Researcher: The target is a VOC domain-containing protein, and the site poses a mixed chemical problem: a strand edge offers backbone hydrogen bonds, while greasy side chains lie among charged ones. How does a small binder satisfy all of that at once?

The target sequence is: MTERPAHAVIPDRYRYAVIPHIMVDDAAAAIDFYRRAFGAREDFRLDAPGGGILHAEITIGQSALMLGDATVDEAESGAFAAPASLGGGTSVALHVFVPDVDSLAKRAEAAGAEILQPPQDTFHGDRTVILKDPSGHLWVFLTHVEDLSEEELQHRLTTAG

The starting minibinder, 63 residues long, is: MKRYFKYNADYEDPEEVLKRARYLAQLKLSAALQAGSKNKEYLAYLRELIGQIEDAIEEVRRQ

Predicted complex (target, then binder):
């Protein structure tokens, strides 16, 4: 860090990191949901001239998420569409390992998420929840609850069938 | 004049957050210009937004 001045604009955690940029229909509400349900912090937001959010950045754990209201930036193509404009679907599931998926799932559902798969243990030692946020984006949260040897995992997979 | 942005300095240096916000506002302006935007009101809005962020940076530097 000795050669990185205080005015550097690209944080180290952004470098060679995949940063999702999602579109939503109400970014102010989405940020509030992510704060309450996922413990996100809002880093900044830029307002759009006609209302809504042109661009915002939030942090979940150690990762950044970019978001904005669909269609408020002229330079963004129709490929930058919110799930509602795509028939309610997306092609991405965001995966996050967290300390306690049970607590997260309760907060998320109370905040308006749809639980697609309730928290449950998997054969490979994770406890997993699948949910759709109120904006229609898909999330998989995992708590790693058991380290398995390759032998133990193979045994479980063979006997589960 | 109403401020067109918000930021959170609870977890990092306020100047660093503001510089990142300015960088993103500059990218929005650059993208609009490269796309050949003729929307003068939108371009003026982005320039004002950048100026507001620059004023906030200067304010933070004086503290």
């Amino acid at each position: 860090m000795t050669e990185r001045p205080a005015h550097a604009v690209i944080p180290d955690r952004y470098r060679y990191a995949v940063i999702p940029h999602i579109m939503v229909d109400d970014a102010a509400a989405a940020i509030d949901f992510y704060r309450r349900a996922f413990g996100a912090r809002e880093d900044f937001r830029l307002d759009a001239p006609g209302g809504g959010i042109l661009h915002a950045e939030i942090t979940i754990g150690q990762s950044a998420l970019m978001l904005g209201d669909a269609t408020v930036d002229e330079a963004e193509s129709g490929a930058f569409a919110a799930p509602a404009s795509l028939g309610g679907g997306t092609s991405v599931a965001l995966h996050v390992f967290v300390p306690d998926v049970d607590s997260l799932a309760k907060r998320a559902e109370a905040a308006g998420a749809e639980i697609l798969q309730p928290p449950q243990d998997t054969f490979h030692g994770d406890r997993t929840v699948i949910l759709k946020d109120p904006s229609g984006h898909l999330w998989v949260f995992l708590t790693h609850v058991e380290d398995l040897s390759e032998e133990e995992l193979q045994h479980r997979l063979t006997t589960a069938g | 004049m109403k401020r067109y942005f918000k930021y959170n300095a609870d977890y990092e240096d306020p100047e660093e957050v503001l510089k990142r916000a300015r960088y993103l506002a500059q990218l929005k302006l650059s993208a609009a210009l490269q796309a050949g935007s003729k929307n003068k009101e939108y371009l003026a809005y982005l320039r004002e937004l950048i100026g507001q962020i620059e004023d906030a940076i200067e304010e933070v530097r004086r503290q």

Modeller: Every structure and binding effect here comes from computation, not measurement. The binder pairs a strand with the target's Asp43 to Asp47 and lays two helices against the neighbouring surface. Each trial makes substitutions in the best binder so far, which we call the parent.

Researcher: Binder Ala25, in the first helix, only grazes target Leu46. What happens to binding with A25I?

Modeller: Binding probably deteriorates. Isoleucine does pack against Leu46, but binder Arg20 and Leu24 lose their contacts with target Phe44. The branched side chain may nudge the helix out of its seat. Ala25 stays.

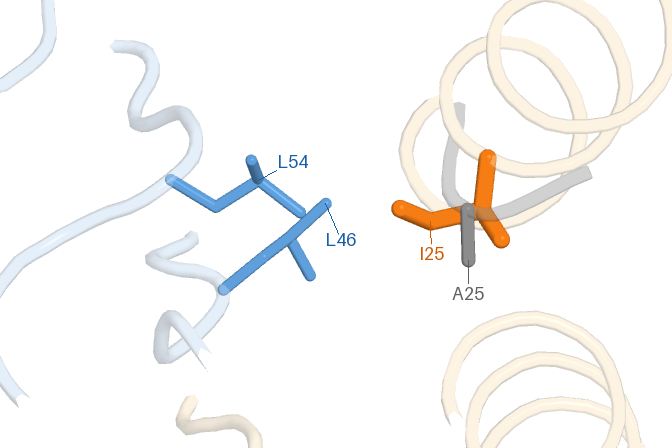
A25I beside target Leu46 and Leu54, with the old side chain gray, the new one orange and target residues blue. These views use one predicted model apiece and draw its polar contacts as dashes; the text counts only contacts that most of the models share.

Researcher: Phe5, on the binder's strand, rests against target Leu46. Does F5Q help or hurt?

Modeller: It is predicted to hurt badly, and no reliable bound arrangement emerges. A polar amide is presumably a poor substitute for a ring covering a leucine.

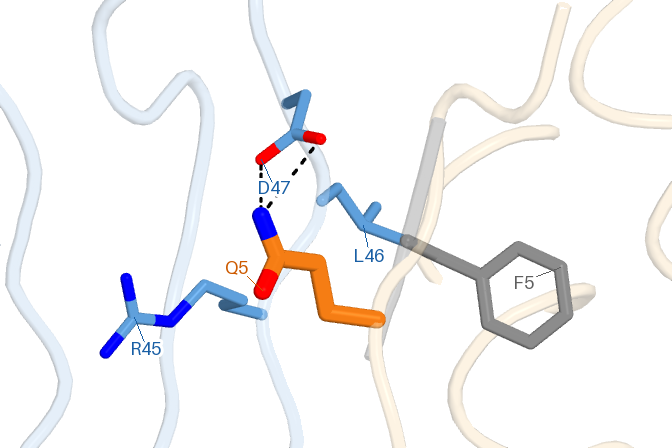
F5Q with target Arg45, Leu46 and Asp47.

Researcher: Binder Lys28, in the first helix, lies against target Leu54, His55 and Asp73, forming salt bridges with Asp73 and Glu76. Is K28R worth synthesizing for tighter binding?

Modeller: Probably not; predicted binding looks unchanged. Arginine keeps the Leu54 packing and the Asp73 bridge, and hydrogen-bonds to the Leu54 backbone. It gives up His55 and Glu76, and binder Tyr42 loses its hydrogen bond to target Asp73. Gains and losses seem to cancel, so lysine stays.

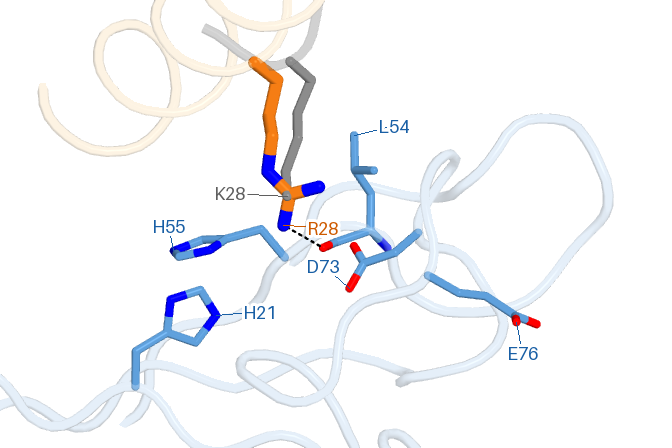
K28R among target His21, Leu54, His55, Asp73 and Glu76.

Researcher: Binder Arg3, in a loop, brushes target Asp47. Binder Tyr45, in the second helix, hydrogen-bonds to the Asp47 backbone and covers target Asp47, Ala48 and Pro49. Do R3D and Y45D together strengthen, weaken or preserve binding?

Modeller: They weaken it greatly, by this estimate, leaving no trustworthy docked structure. Both put negative charge near Asp47, and one also removes a broad packing surface. Either could be responsible.

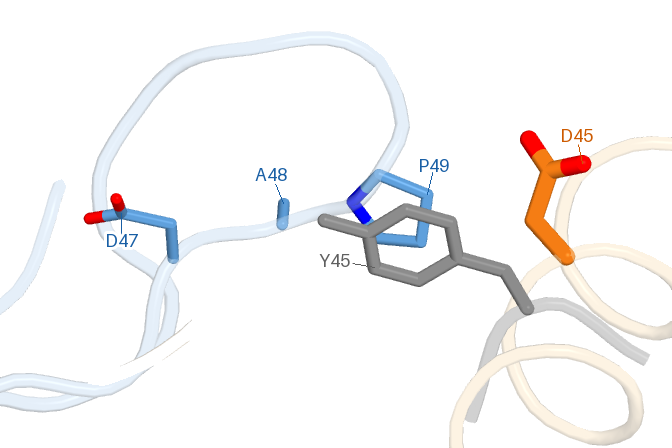
Y45D with target Asp47, Ala48 and Pro49.

Researcher: Tyr23, in the binder's first helix, touches target Val9 and Ile10. Is Y23F likely to make the binder stickier?

Modeller: Yes, it is predicted to be stickier. The ring now lies against target Pro11 and Tyr14, while binder Arg20 gains contact with target Arg13 and binder Leu24 with Tyr14. A few contacts disappear, including Arg20's with target Phe44. Without its hydroxyl, the ring may settle more easily onto this largely nonpolar patch. Y23F joins the parent.

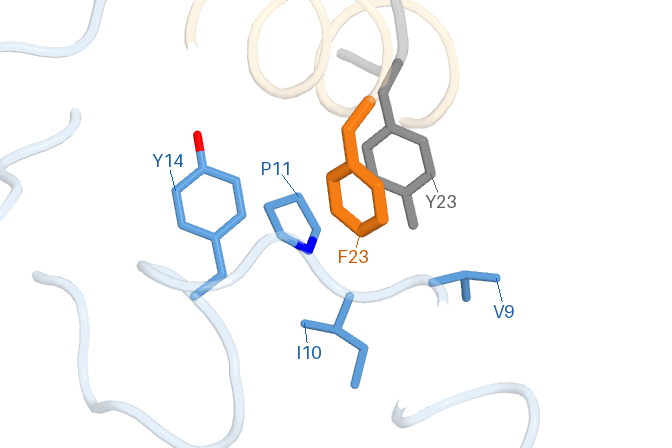
Y23F with target Val9, Ile10, Pro11 and Tyr14.

Researcher: In the same helix, binder Leu24 packs against target Tyr14, Phe44 and His55, while binder Gln34 has no lasting partner on the target. If built, would a variant with L24Q and Q34S beat the parent?

Modeller: Most likely, yes. Gln24 hydrogen-bonds to Tyr14 and still touches His55, and binder Arg20 regains target Phe44. Ser34 makes no regular contact. An amide plausibly suits a spot bordered by tyrosine and histidine, but the two substitutions arrive together, so neither can claim the credit. Both are carried forward.

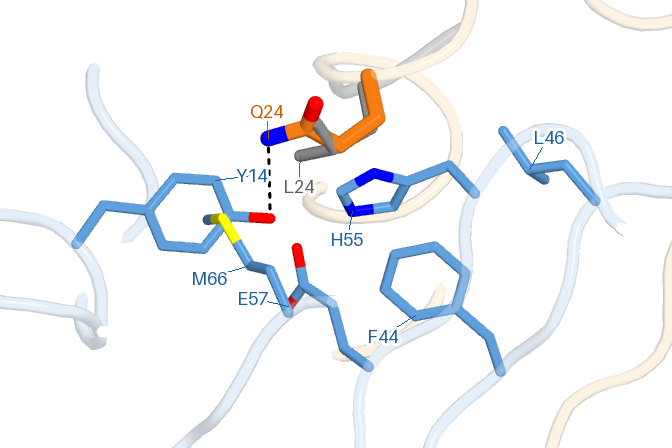
L24Q with target Tyr14, Phe44, Leu46, His55, Glu57 and Met66.

Researcher: Binder Ser30, also in the first helix, has no persistent contact with the target. What happens with S30D?

Modeller: Binding probably improves, and S30D enters the parent. The aspartate has no persistent partner either, so the contacts do not explain the gain.

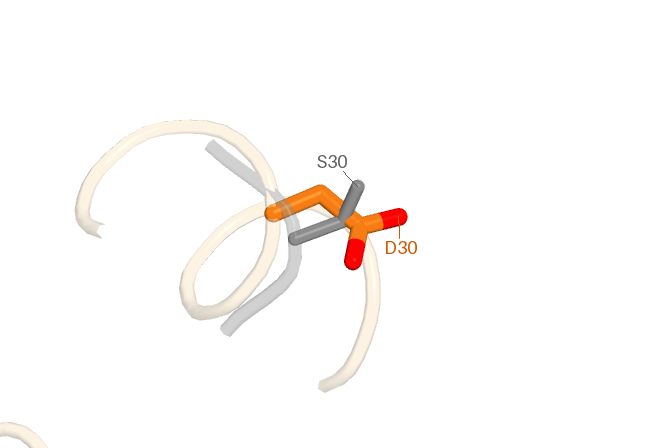
S30D, with no target residue near enough to be drawn.

Researcher: Asn8, on the binder's strand, pairs backbones with target Asp43 and packs against it. Binder Tyr11, in the following loop, leans on target Arg41. Do N8K and Y11D help or hurt?

Modeller: Neither, in the prediction. Lys8 keeps the backbone bond but loses the packing. Asp11 forms a salt bridge with Arg41, and binder Asp30 forms one with target Arg4. Such ion pairs may earn little because water already solvates the charges well. The parent stands.

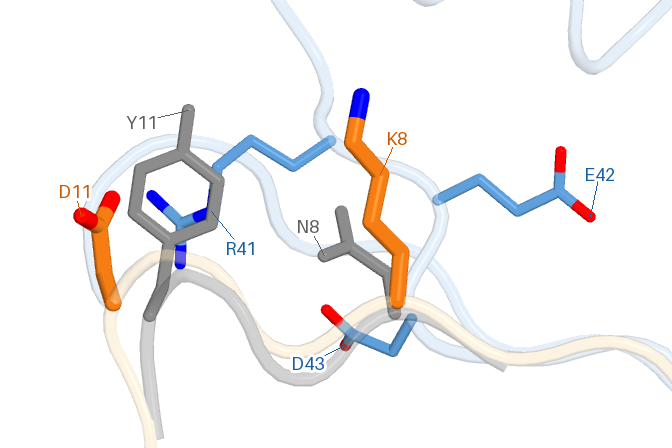
Y11D and N8K with target Arg41, Glu42 and Asp43.

Researcher: In the parent, strand residue Tyr7 packs against target Phe44. Is Y7F worth making?

Modeller: Probably not; computed binding is about level. Phenylalanine makes the same contact, and binder Phe23 additionally reaches target Val9. The hydroxyl appears dispensable, but removing it buys nothing.

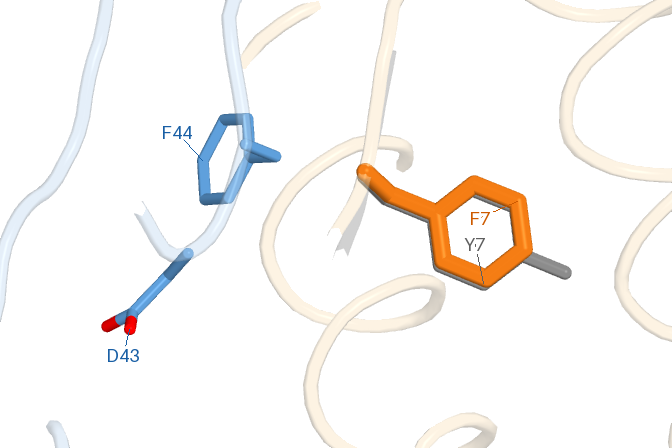
Y7F with target Asp43 and Phe44.

Researcher: Lys6, on the binder's strand, pairs backbones with target Arg45 and lies against it. What is your best estimate for K6N?

Modeller: It preserves binding, by this estimate. The packing goes but the backbone hydrogen bond remains, which suggests that the main chain does the work here. The parent keeps Lys6.

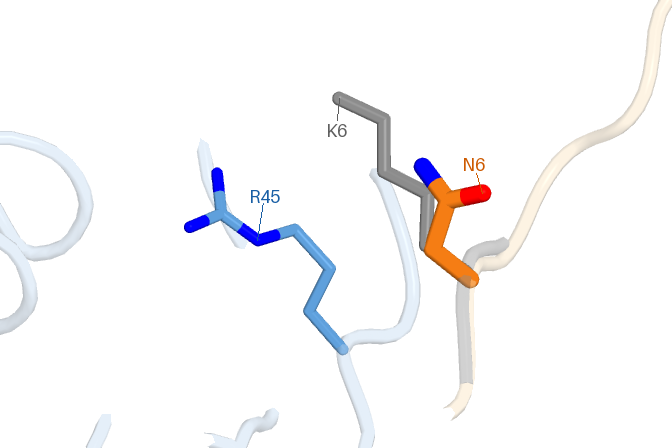
K6N next to target Arg45.

Researcher: Binder Tyr7 still sits on target Phe44, and binder Lys19, in the first helix, just skims target Pro11. Is Y7F combined with K19E likely to be stickier?

Modeller: No, predicted binding is unchanged. Phe7 stays on Phe44, and Glu19 has no regular partner. Since Y7F alone is also neutral, the charge reversal at this fringe position seems to matter little. Neither is adopted.

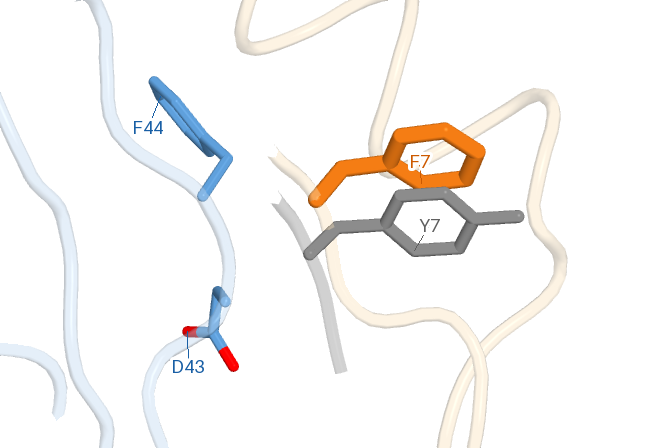
Y7F from the paired substitution, with target Asp43 and Phe44.

Researcher: Binder Tyr11 rests on target Arg41. Would a Y11N variant beat the parent?

Modeller: Probably not; they'd be even. Asparagine only brushes target Arg41 and Asp43. Together with the earlier aspartate variant, this suggests that the ring contributes little in this loop.

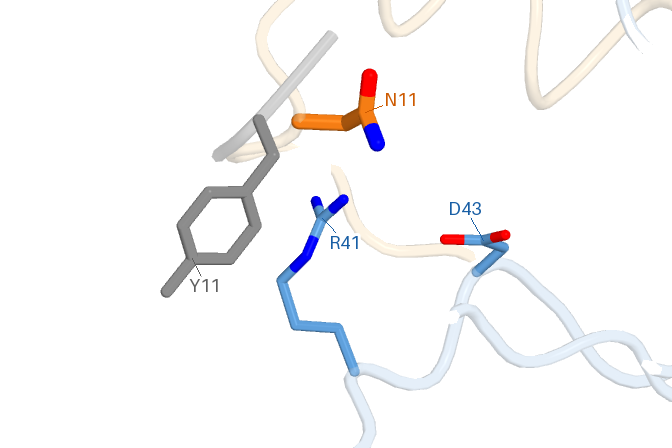
Y11N with target Arg41 and Asp43.

Researcher: Return to binder Phe5, against target Leu46. What happens to binding with F5K?

Modeller: Binding probably deteriorates sharply. Lysine barely reaches target Asp47, and the backbone hydrogen bonds from binder Tyr4, Lys6 and Asn8 to target Asp47, Arg45 and Asp43 all vanish. As with glutamine, a polar side chain fails to replace the ring, whose hydrophobic contact may be what holds the strand in place.

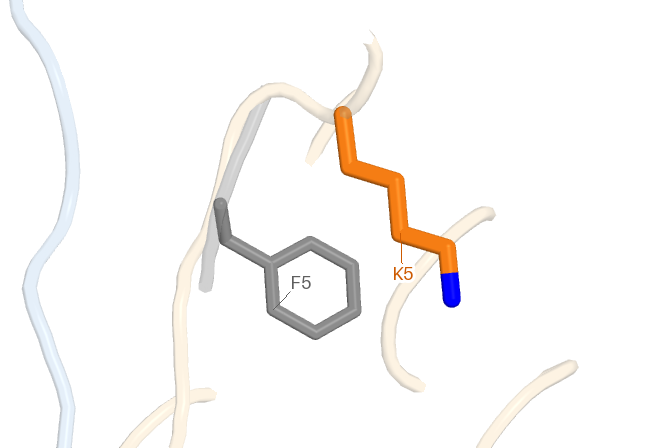
F5K, with the old binder laid onto the new pose and no target residue close enough to be drawn.

Researcher: Leu49, in the binder's second helix, also touches target Leu46. Does L49W help or hurt?

Modeller: It is expected to hurt a great deal. Tryptophan keeps Leu46 and adds target Leu54, so the contacts alone do not account for the drop. The bulky indole may strain the packing between the binder's helices and strand. Leucine stays.

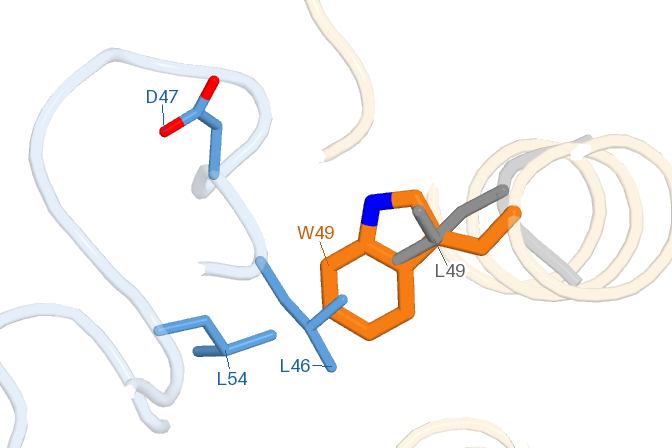
L49W with target Leu46, Asp47 and Leu54.

Researcher: Val17, in the parent's first helix, sits against target Asp43 and Phe44. Is V17I worth synthesizing?

Modeller: Probably not; modelled binding looks the same. Isoleucine touches the same residues, so there seems to be room for the extra carbon but no reward for it.

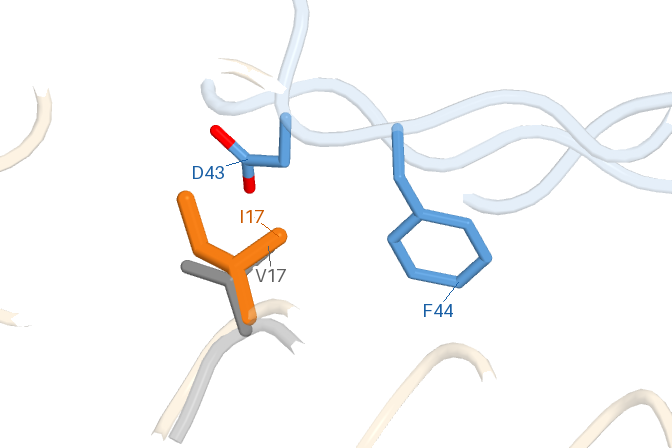
V17I with target Asp43 and Phe44.

Researcher: Binder Phe5 packs on target Leu46, which binder Ala25 grazes. Do F5N and A25Q together strengthen, weaken or preserve binding?

Modeller: They weaken it severely, by this estimate, and no convincing complex forms. Both place amides beside a hydrophobic residue. The result fits the other losses of Phe5, although the larger residue at binder position 25 could contribute too.

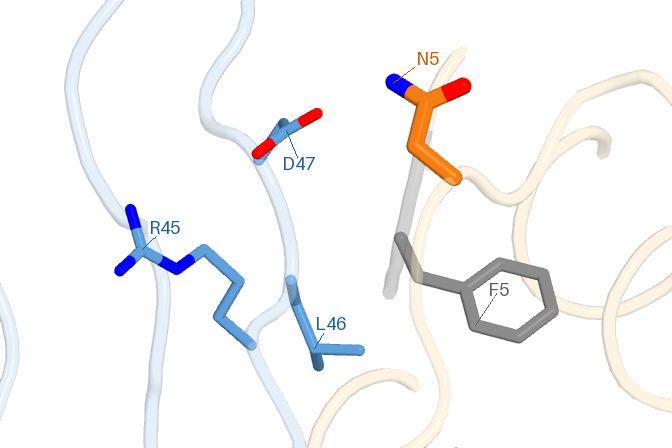
F5N, with the variant laid onto the earlier design's pose, near target Arg45, Leu46 and Asp47.

Researcher: In the parent, Tyr45 hydrogen-bonds to the backbone of target Asp47 and covers target Ala48 and Pro49. Is Y45W likely to be stickier?

Modeller: No, it is likely unchanged in the prediction. Tryptophan keeps the hydrogen bond and the packing, adding contact with Asp47, while binder Tyr42 reaches target Leu54. This loop apparently accommodates a larger ring without benefiting, so tyrosine stays.

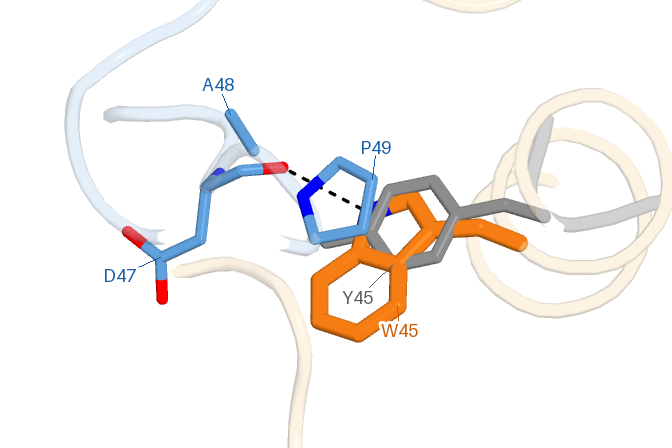
Y45W against target Asp47, Ala48 and Pro49.

Researcher: Starting from that same tyrosine, would a Y45F variant beat the parent?

Modeller: Probably not; they are predicted to be even. Phenylalanine loses the hydrogen bond but packs against target Asp47, Ala48 and Pro49, and binder Tyr42 touches target Glu74. With all three aromatics comparable, the flat surface seems to matter more than the hydrogen bond.

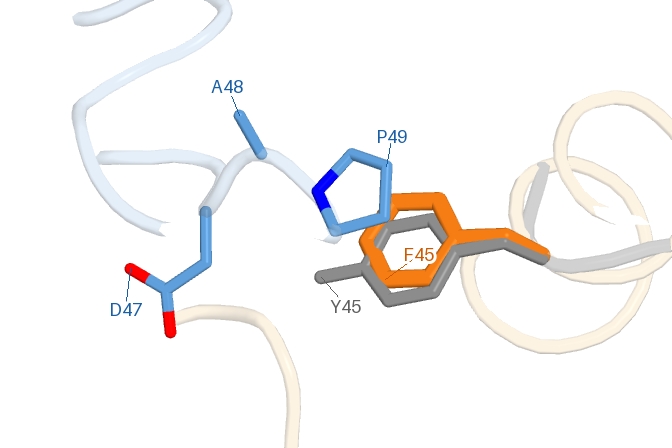
Y45F against target Asp47, Ala48 and Pro49.

Researcher: Binder Lys6 still has its backbone bond and its packing with target Arg45. What happens with K6S?

Modeller: Binding probably stays level. Like asparagine, serine keeps only the backbone hydrogen bond, and that appears to be enough. The parent is unchanged.

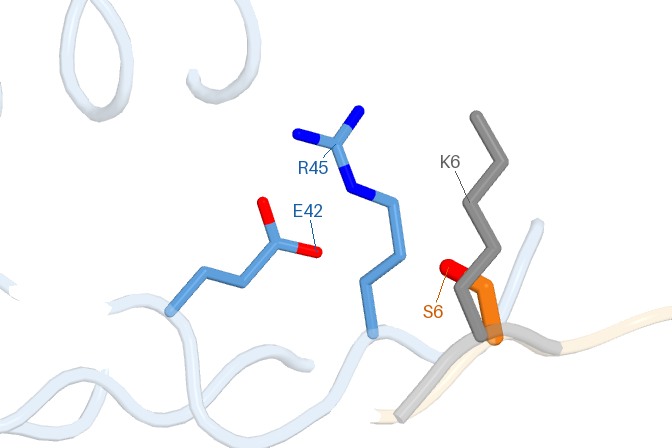
K6S with target Glu42 and Arg45.

Researcher: Which design comes out best overall?

Modeller: The one carrying Y23F, L24Q, S30D and Q34S. It is predicted to bind far better than the starting binder, with a confidently modelled interface.

Its sequence is: MKRYFKYNADYEDPEEVLKRARFQAQLKLDAALSAGSKNKEYLAYLRELIGQIEDAIEEVRRQ

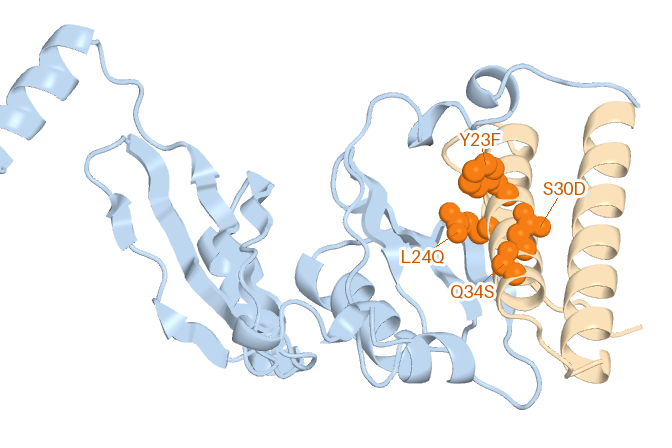
The whole final complex, with the target pale blue, the binder pale orange and the side chains that differ from the start as orange spheres.

Researcher: So what does this target want from a binder?

Modeller: The predictions favor a strand that pairs through binder positions 4, 6 and 8 with target Asp47, Arg45 and Asp43, with Phe5 covering target Leu46. Around that leucine, they favor keeping binder Ala25 small and Leu49 moderate in size. They accept an aromatic ring at binder position 7, against target Phe44, and any of the three tried at position 45, over target Ala48 and Pro49.

On the first helix, they favor Phe23 against target Pro11 and Tyr14, and Gln24 hydrogen-bonded to Tyr14, though that comes paired with Ser34. Asp30 is favored for reasons that remain unclear. Binder Arg20 forms salt bridges with target Asp43 and Glu57 in both the first and final models, but is never varied. Binder positions 6, 8, 11, 17, 19 and 28 tolerate the changes tried.

The predictions argue against polar or charged replacements for Phe5, extra bulk at binder positions 25 and 49, and aspartates at positions 3 and 45 together. An added contact or salt bridge is not, by itself, a sign of better predicted binding.